Side-chain replacements in a minibinder designed against a thioesterase domain-containing protein

The target is a thioesterase domain-containing protein from Alphaproteobacteria.

Target sequence: MPSWGNILKRIEKGEMEKAPPHVTALNLYAGKLTVLEPGRIRYDWPVDPAYMNPVAVFGGYLATLADQTCSFALMTMLKDDQNFTTVDLQMHFFRPVTEGVLACEGHVLNVSKTQAYVEAVFTNGDGKLALKARAVERIIPA

Starting minibinder sequence: SDISEFDFRRFVRFLFPGYDLEFYRNDDDDDENGIVAAAVVRDRDDGVPVWLALLRRNENGEREVEIFFFSS

The predicted pose of the binder on its target:
Amino acid sequence: MPSWGNILKRIEKGEMEKAPPHVTALNLYAGKLTVLEPGRIRYDWPVDPAYMNPVAVFGGYLATLADQTCSFALMTMLKDDQNFTTVDLQMHFFRPVTEGVLACEGHVLNVSKTQAYVEAVFTNGDGKLALKARAVERIIPA
Amino acid sequence: SDISEFDFRRFVRFLFPGYDLEFYRNDDDDDENGIVAAAVVRDRDDGVPVWLALLRRNENGEREVEIFFFSS
């Protein structure tokens, strides 16, 4: 087991990087989770040019982030013997995401025995709305 | 309110399905590095650490979760 002091020294020297923006890192490894409470999360994602086309962050990647954001929010409301799967995800894109830190907020709207409704709202660093997403999750045994 | 250790562990289990997870708690409230808890995420087949998740206090004293990749 590495010691905490050695790990932190490597991070401070830049020798241990934050999770790379590879396909496997699409699970939001690059950002910081700053709010995690029942039914509500906030995830601050620094925009990475690796996910941009010539204009803006690829819309499909933003949908992946939104799906993950909704999933993080829902998991805060479920018991350890519950799991879930996404059965619908709708995206509405309002503004491009090009730079800065994207605020990814997830909010559970309703939880029933078998279904949950979750919203994601992404805000650009200038405070303007970038997108909204709505997810329907089916609750299943873990 | 602040990120609980219980929610931190649930978050890490959710984020890294199919990995072996080792959770650690820092009982030192005065830790200069602000570390509250950590998880080492290992490849299930060879046991090699792949990811590190830290629950730590930022400069404002608020807890954040950060994920790091092990570069071996």
């Amino acid at each position: 087991m590495p010691s905490w002091g050695n790990i932190l020294k490597r991070i401070e020297k830049g020798e241990m990087e934050k999770a790379p923006p590879h396909v496997t890192a699409l699970n939001l490894y690059a950002g910081k989770l700053t709010v995690l409470e029942p039914g509500r999360i906030r995830y601050d994602w620094p925009v990475d040019p690796a996910y941009m086309n010539p204009v803006a962050v690829f819309g499909g990647y933003l949908a992946t982030l939104a799906d993950q954001t909704c999933s993080f929010a829902l998991m805060t409301m479920l018991k350890d013997d519950q799991n879930f799967t996404t059965v619908d995800l709708q995206m509405h894109f309002f503004r491009p995401v090009t730079e800065g830190v994207l605020a990814c907020e997830g909010h559970v709207l309703n939880v029933s025995k078998t279904q949950a409704y979750v919203e994601a709202v992404f805000t650009n660093g200038d405070g303007k709305l970038a997108l909204k997403a709505r997810a329907v999750e089916r609750i299943i045994p873990a | 309110s602040d990120i609980s250790e219980f929610d931190f562990r649930r978050f890490v289990r959710f984020l890294f399905p199919g990995y072996d997870l080792e959770f650690y708690r820092n009982d030192d409230d005065d830790d200069e590095n602000g570390i509250v808890a950590a998880a080492v995420v290992r490849d299930r087949d060879d046991g090699v650490p792949v990811w590190l998740a830290l629950l730590r206090r930022n400069e404002n004293g608020e807890r954040e979760v950060e994920i790091f990749f092990f570069s071996s």

All structures and binding outcomes described here are computed, and none has been tested by experiment.

The first mutant combines D7V, W51L and V65Y, and the calculation disfavors it. The replacements remove a charge from the binder's helix, shrink a side chain on its third strand and enlarge one on its fourth. Neither this mutant nor the starting design docks reliably, so contacts cannot explain the difference.

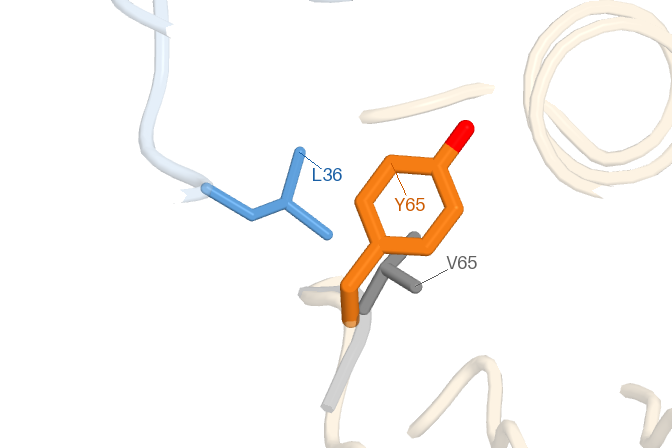
V65Y near target Leu36, with the old binder laid onto the new pose; in close-ups the old side chain is gray, the new one orange and target residues blue. Throughout, dashed lines are the polar contacts of just the one model drawn; a bond that most other predictions lack is treated as absent in the text.

With I3F and I67W, predicted binding is reduced. Aromatic rings replace isoleucines in the binder's N-terminal loop and fourth strand, but the added hydrophobic surface brings no dependable placement on the target.

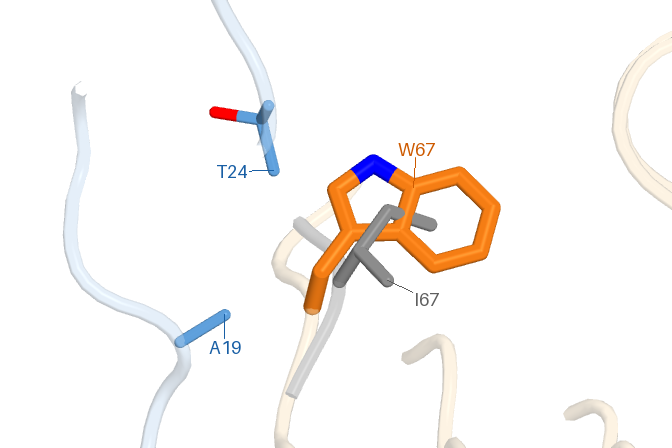
I67W near target Ala19 and Thr24, with the old binder laid onto the new pose.

The pair L54V and R56P is disfavored by the calculation. Both lie in the binder's third strand, where proline would remove a backbone hydrogen-bond donor and might disturb the sheet. With the complex still uncertain, this remains conjecture.

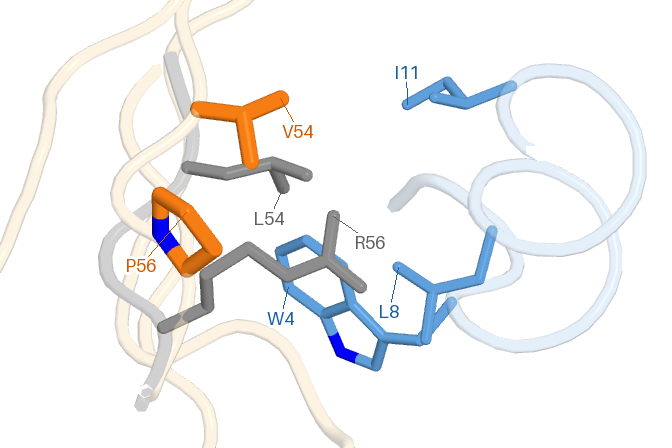
L54V and R56P, shown with target Trp4, Leu8 and Ile11.

Combining F8E, Y24M and F69N reduces predicted binding. The binder loses aromatic rings from its helix and its first and fourth strands, and there is again no trustworthy interface to interpret. The starting design remains the current lead.

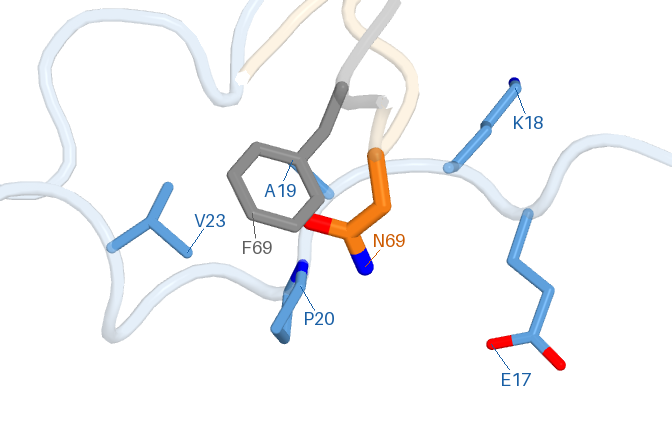
F69N beside target Glu17, Lys18, Ala19, Pro20 and Val23.

For I67L with S72N, predicted binding is improved, and this mutant becomes the current lead. A credible complex now appears. On the binder's fourth strand, Leu67 rests against target Tyr29 and forms a backbone hydrogen bond with target Ala19, while the binder's terminal Asn72 makes no lasting contact. Leucine branches farther from the backbone than isoleucine and may fit better against the tyrosine ring, although its effect is not isolated.

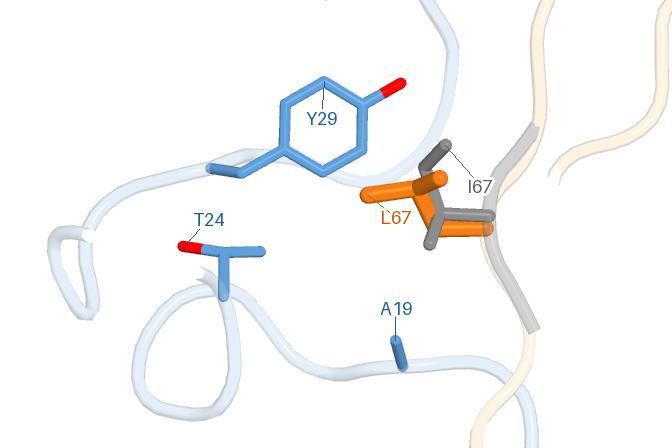
I67L with target Ala19, Thr24 and Tyr29.

D7L with W51F leaves predicted binding essentially unchanged. Binder Asp7 touches only target Leu36, whereas leucine also reaches target Glu37, Pro38 and Thr76. Binder Phe51 keeps the tryptophan's contact with target Val23 and adds Ala19. Elsewhere, binder Phe11 gains target Met75 and binder Leu52 loses target Met16. The broader contact yields no clear advantage, and neither replacement is kept.

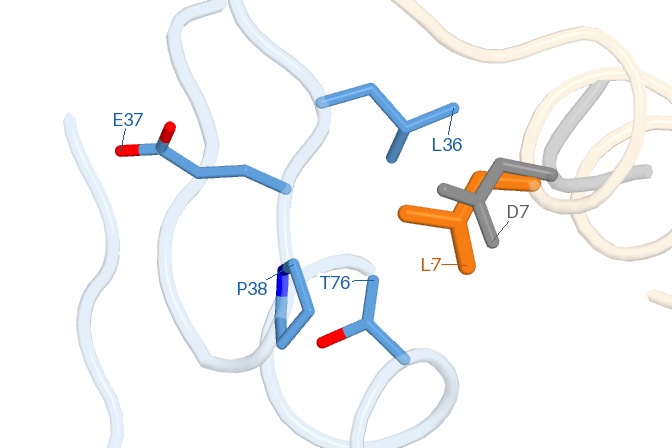
D7L with target Leu36, Glu37, Pro38 and Thr76.

The calculation disfavors the mutant carrying W51F, L67I and F69P. Its placement becomes uncertain. In the current lead, these binder positions engage target Val23, Tyr29 and Ala19, and binder Phe69 forms a backbone hydrogen bond with target Glu17. Restoring isoleucine may spoil the fit at Tyr29, and proline could disturb the backbone pairing, but the effects cannot be separated.

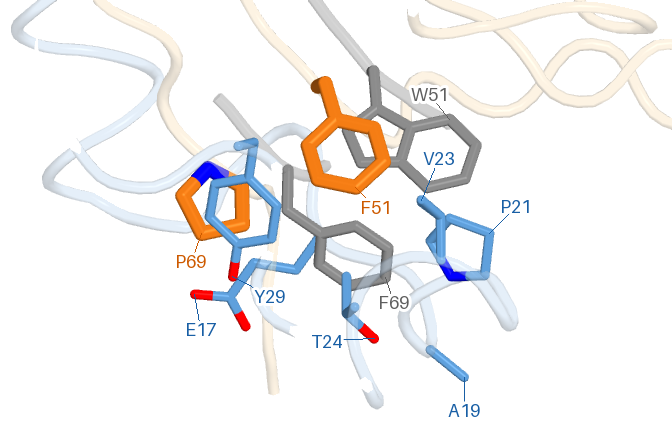
W51F and F69P with target Glu17, Ala19, Pro21, Val23, Thr24 and Tyr29.

Predicted binding falls with F16L, D31I and E64Q. The mutant has no reliable docking arrangement. Of the original binder residues, Phe16 has no persistent contact and Asp31 only grazes target Trp4, both from loops. Glu64, on the fourth strand, forms a salt bridge with target Lys32 and lies against Thr34. Neutral glutamine cannot keep that charge pairing, a plausible contributor to the decline.

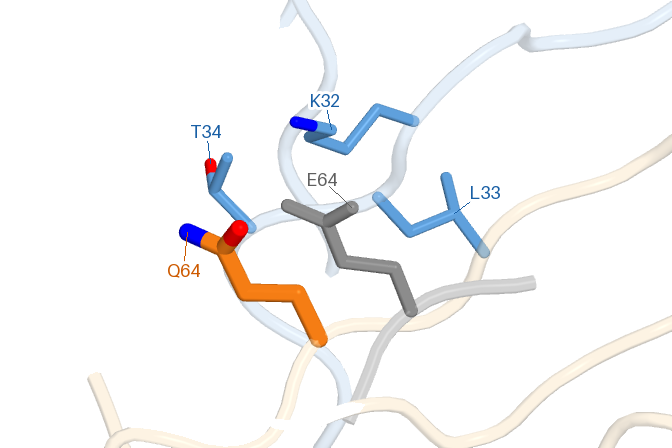
E64Q with target Lys32, Leu33 and Thr34.

F16Y, E64G and L67F together are disfavored by the calculation, and the complex is again poorly defined. Tyrosine adds a hydroxyl in a binder loop with no steady role at the interface. Glycine removes the carboxylate that pairs with target Lys32 and tends to destabilize strands, while phenylalanine may be too bulky for leucine's place against target Tyr29.

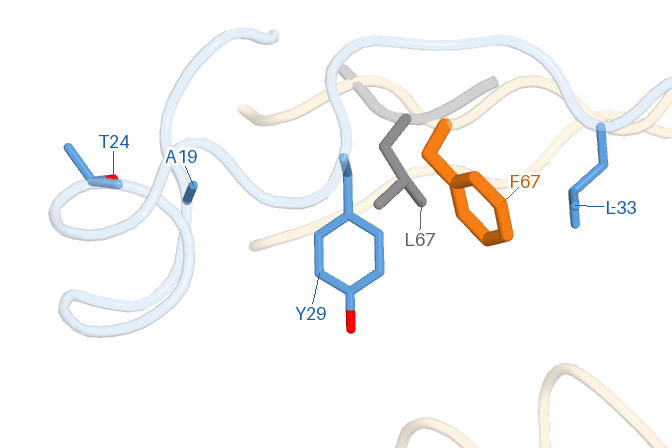
L67F with target Ala19, Thr24, Tyr29 and Leu33.

With L52I and V65A, predicted binding is greatly reduced. No convincing complex remains. In the current lead, binder Leu52 contacts target Met16, and binder Val65 hydrogen-bonds through its backbone to target Tyr29 and Leu33 while nestling against the latter. Alanine retains the backbone groups but offers less hydrophobic surface and a weaker strand preference, so it may support this pairing poorly. The altered branching at binder position 52 could also contribute.

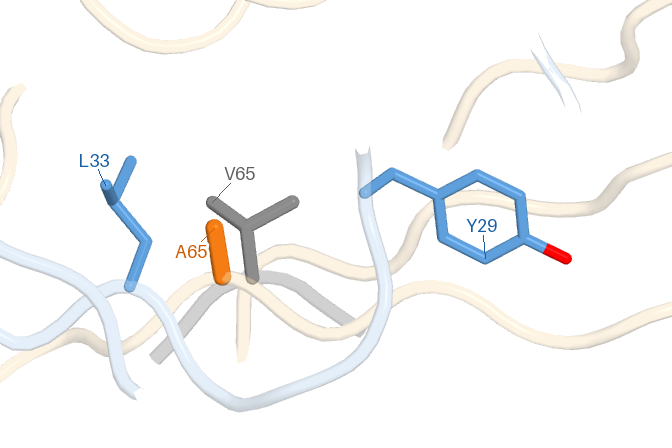
V65A with target Tyr29 and Leu33.

The combination of A38T and L67I reduces predicted binding and leaves the docking uncertain. Binder Ala38, on the second strand, lies against target Trp4, where a larger, more polar threonine may fit badly. Isoleucine at binder position 67 again accompanies an unsettled complex, consistent with a preference for leucine beside target Tyr29, though never as the sole change.

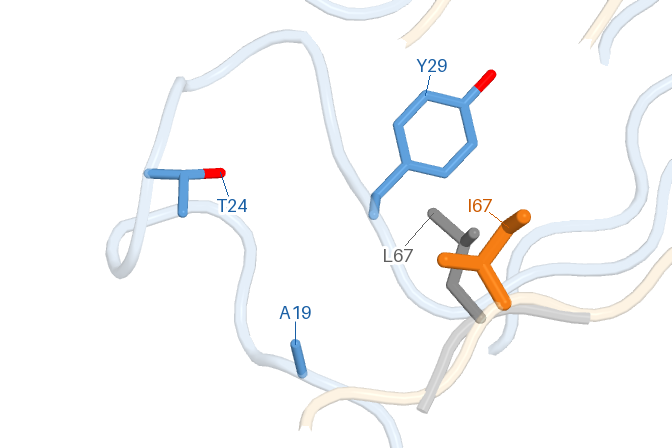
L67I with target Ala19, Thr24 and Tyr29.

I35L with F70W makes no appreciable difference to predicted binding. Both sit in binder loops. Leu35 preserves the isoleucine's contacts with target Trp4 and Leu8, while the ring at position 70 moves from target Met16 to Ile7. Binder Val40 and Leu52 gain contact with target Trp4 as binder Asn26 loses it, and binder Trp51 gains target Thr24. These look like comparable ways of covering a hydrophobic surface, and the current lead is retained.

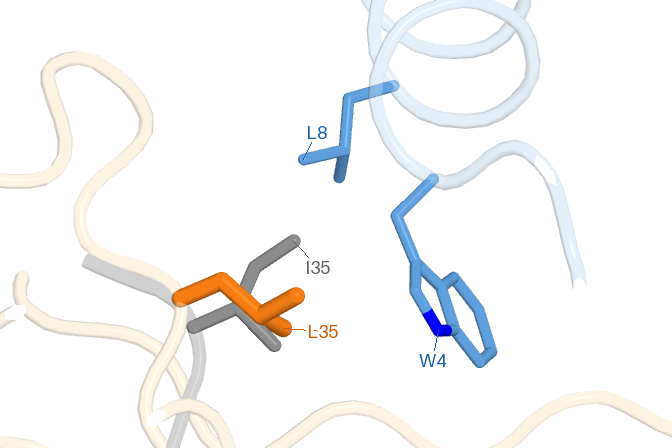
I35L with target Trp4 and Leu8.

R10K with W51F is favored by the calculation and becomes the current lead. In the binder's helix, Arg10 hydrogen-bonds to the backbone of target Met75 and Leu78 and forms a salt bridge with Asp80. Lysine gives up that bridge, lies along target Met75 and Thr76, and bonds to the backbone of Thr76 and Leu78. Binder Phe51 only brushes target Pro20, where the tryptophan met Val23. Lysine's slimmer chain may suit the end of this target helix, but the credit cannot be assigned to it alone.

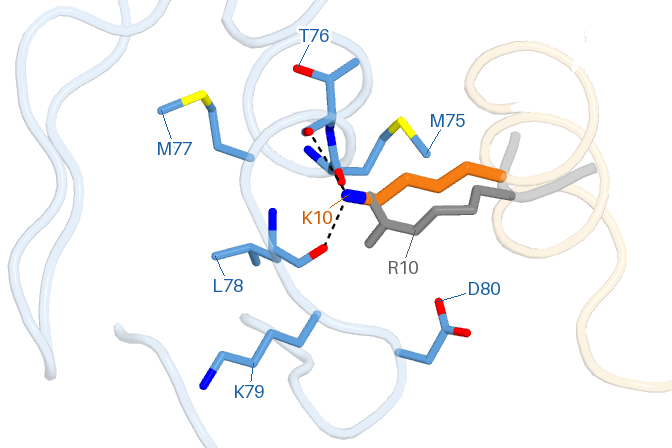
R10K with target Met75, Thr76, Met77, Leu78, Lys79 and Asp80.

Predicted binding improves with D7L, Y24I and E62K, and all are carried forward. Binder Leu7 again extends from target Leu36 to Glu37, Pro38 and Thr76, a partly nonpolar patch that should suit it better than aspartate. Binder Ile24 keeps target Trp4 but loses the tyrosine's contacts with Met1 and Pro2, and binder position 62 has no steady contact before or after.

The binder also shifts. Its Leu15 and Tyr19 reach target Val23 and Pro20, respectively, and its Asp46 forms a salt bridge with target Lys18. Binder Lys10 loses its bond to target Thr76, binder Phe11 leaves target Leu36, and binder Leu52 leaves target Met16. Because D7L earlier appeared in a neutral mutant, the gain may depend on this wider rearrangement.

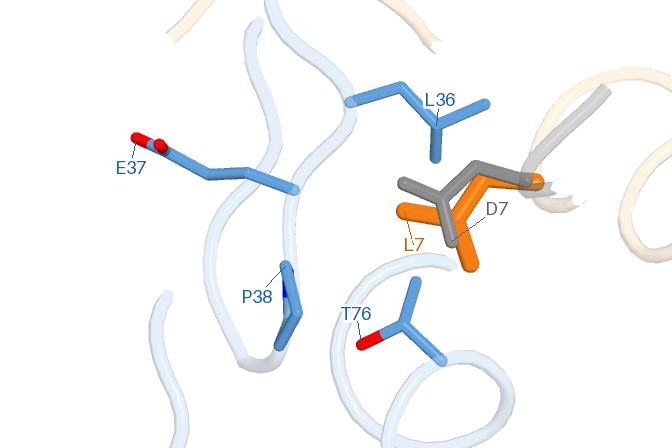
D7L with target Leu36, Glu37, Pro38 and Thr76.

The calculation favors L15Q, R25K and F69P, giving a new current lead. Gln15 in the binder's helix keeps target Phe72 but loses Val23, and binder Lys25 skims target Met1 and Trp4, where arginine had no stable contact. Binder Pro69 meets target Met16 and Tyr29, just as phenylalanine does. These contacts do not explain the gain. However, binder Phe69 no longer bonds to the backbone of target Glu17 in the preceding design, which may be why proline is tolerated here.

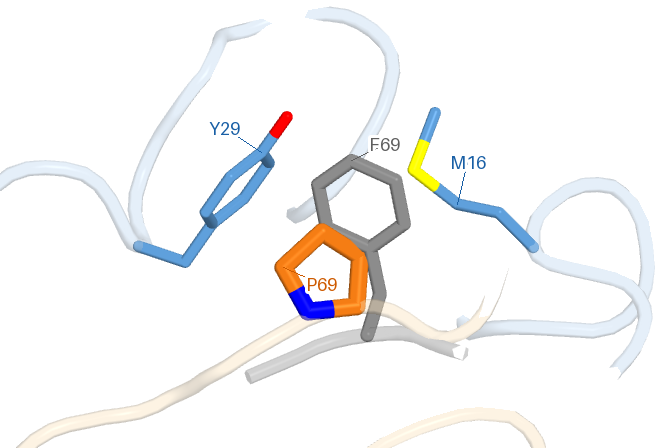
F69P with target Met16 and Tyr29.

F14K with E64Q sharply reduces predicted binding. Phe14 in the binder's helix sits among target Ser71, Phe72, Met75 and Phe84. Lysine retains only Met75 and hydrogen-bonds instead to the backbone of target Lys79 and Gln82, while binder Lys10 and Phe11 both lose Met75. Binder Gln64 still touches target Thr34 but forfeits the salt bridge with Lys32. New contacts from binder Arg13 to target Asp80 and binder Phe70 to target Met16 do not compensate. Vacating an aromatic site and breaking a charge pair probably both cost something.

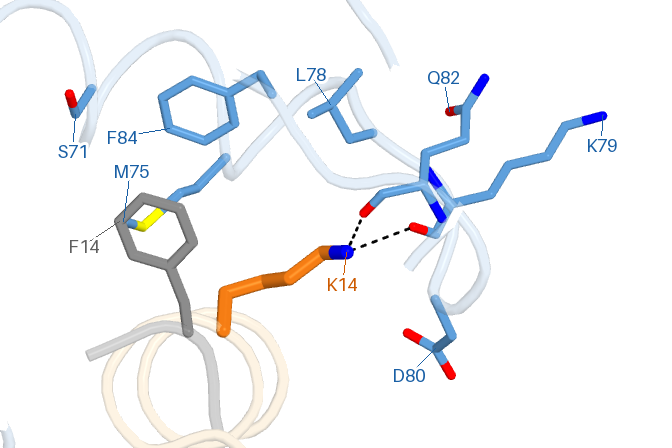
F14K with target Ser71, Met75, Leu78, Lys79, Asp80, Gln82 and Phe84.

The mutant with Y19F, E64D and E66D is strongly disfavored by the calculation. Without its hydroxyl, binder residue 19 loses a hydrogen bond to the backbone of target Lys18, keeps Pro20 and exchanges Ala19 for His22. Both aspartates still form salt bridges with target Lys32, so charge pairing alone is insufficient. Binder Asn33 gains target Leu8, but binder Asp43 leaves target Lys18 and binder Val48 leaves target Gly14 and Glu15. The missing hydroxyl, the shorter acids or both may loosen the hold on this target loop.

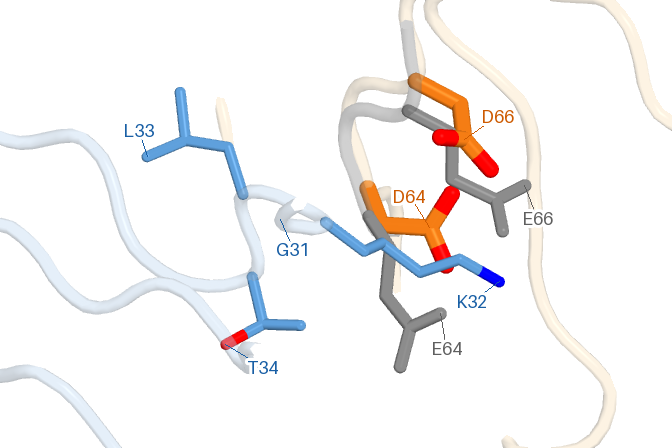
E64D and E66D with target Gly31, Lys32, Leu33 and Thr34.

The best design overall carries D7L, R10K, L15Q, Y24I, R25K, W51F, E62K, I67L, F69P and S72N. Its interface is modelled with confidence, and its predicted binding is greatly improved over the start.

Final sequence: SDISEFLFRKFVRFQFPGYDLEFIKNDDDDDENGIVAAAVVRDRDDGVPVFLALLRRNENGKREVELFPFSN

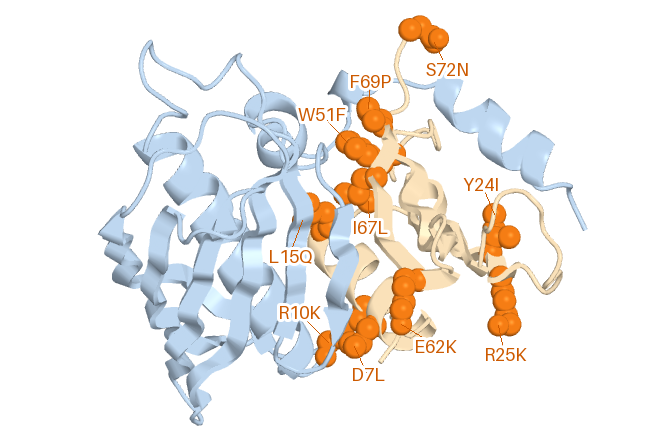
The final complex, with the target pale blue, the binder pale orange and side chains that differ from the start as orange spheres.

Although no replacement is tested alone, the predictions favor a binder helix that presents an aromatic Phe14 to target Phe72, Met75 and Phe84, supported by hydrophobic Phe11 and Leu7 and by Lys10 bonding to the target backbone. On the binder's fourth strand, they favor valine at 65 against target Leu33, leucine at 67 against target Tyr29, and glutamates at 64 and 66 beside target Lys32. Binder Tyr19 and Asp46 supply polar partners for target Lys18, while nonpolar binder Ile24, Ile35 and Ala38 cover target Trp4. The changes to avoid, judging from the disfavored combinations, are a charge at binder position 14, neutral or shortened acids opposite target Lys32, loss of the binder's Tyr19 hydroxyl, alanine at 65, and isoleucine or an aromatic ring at 67.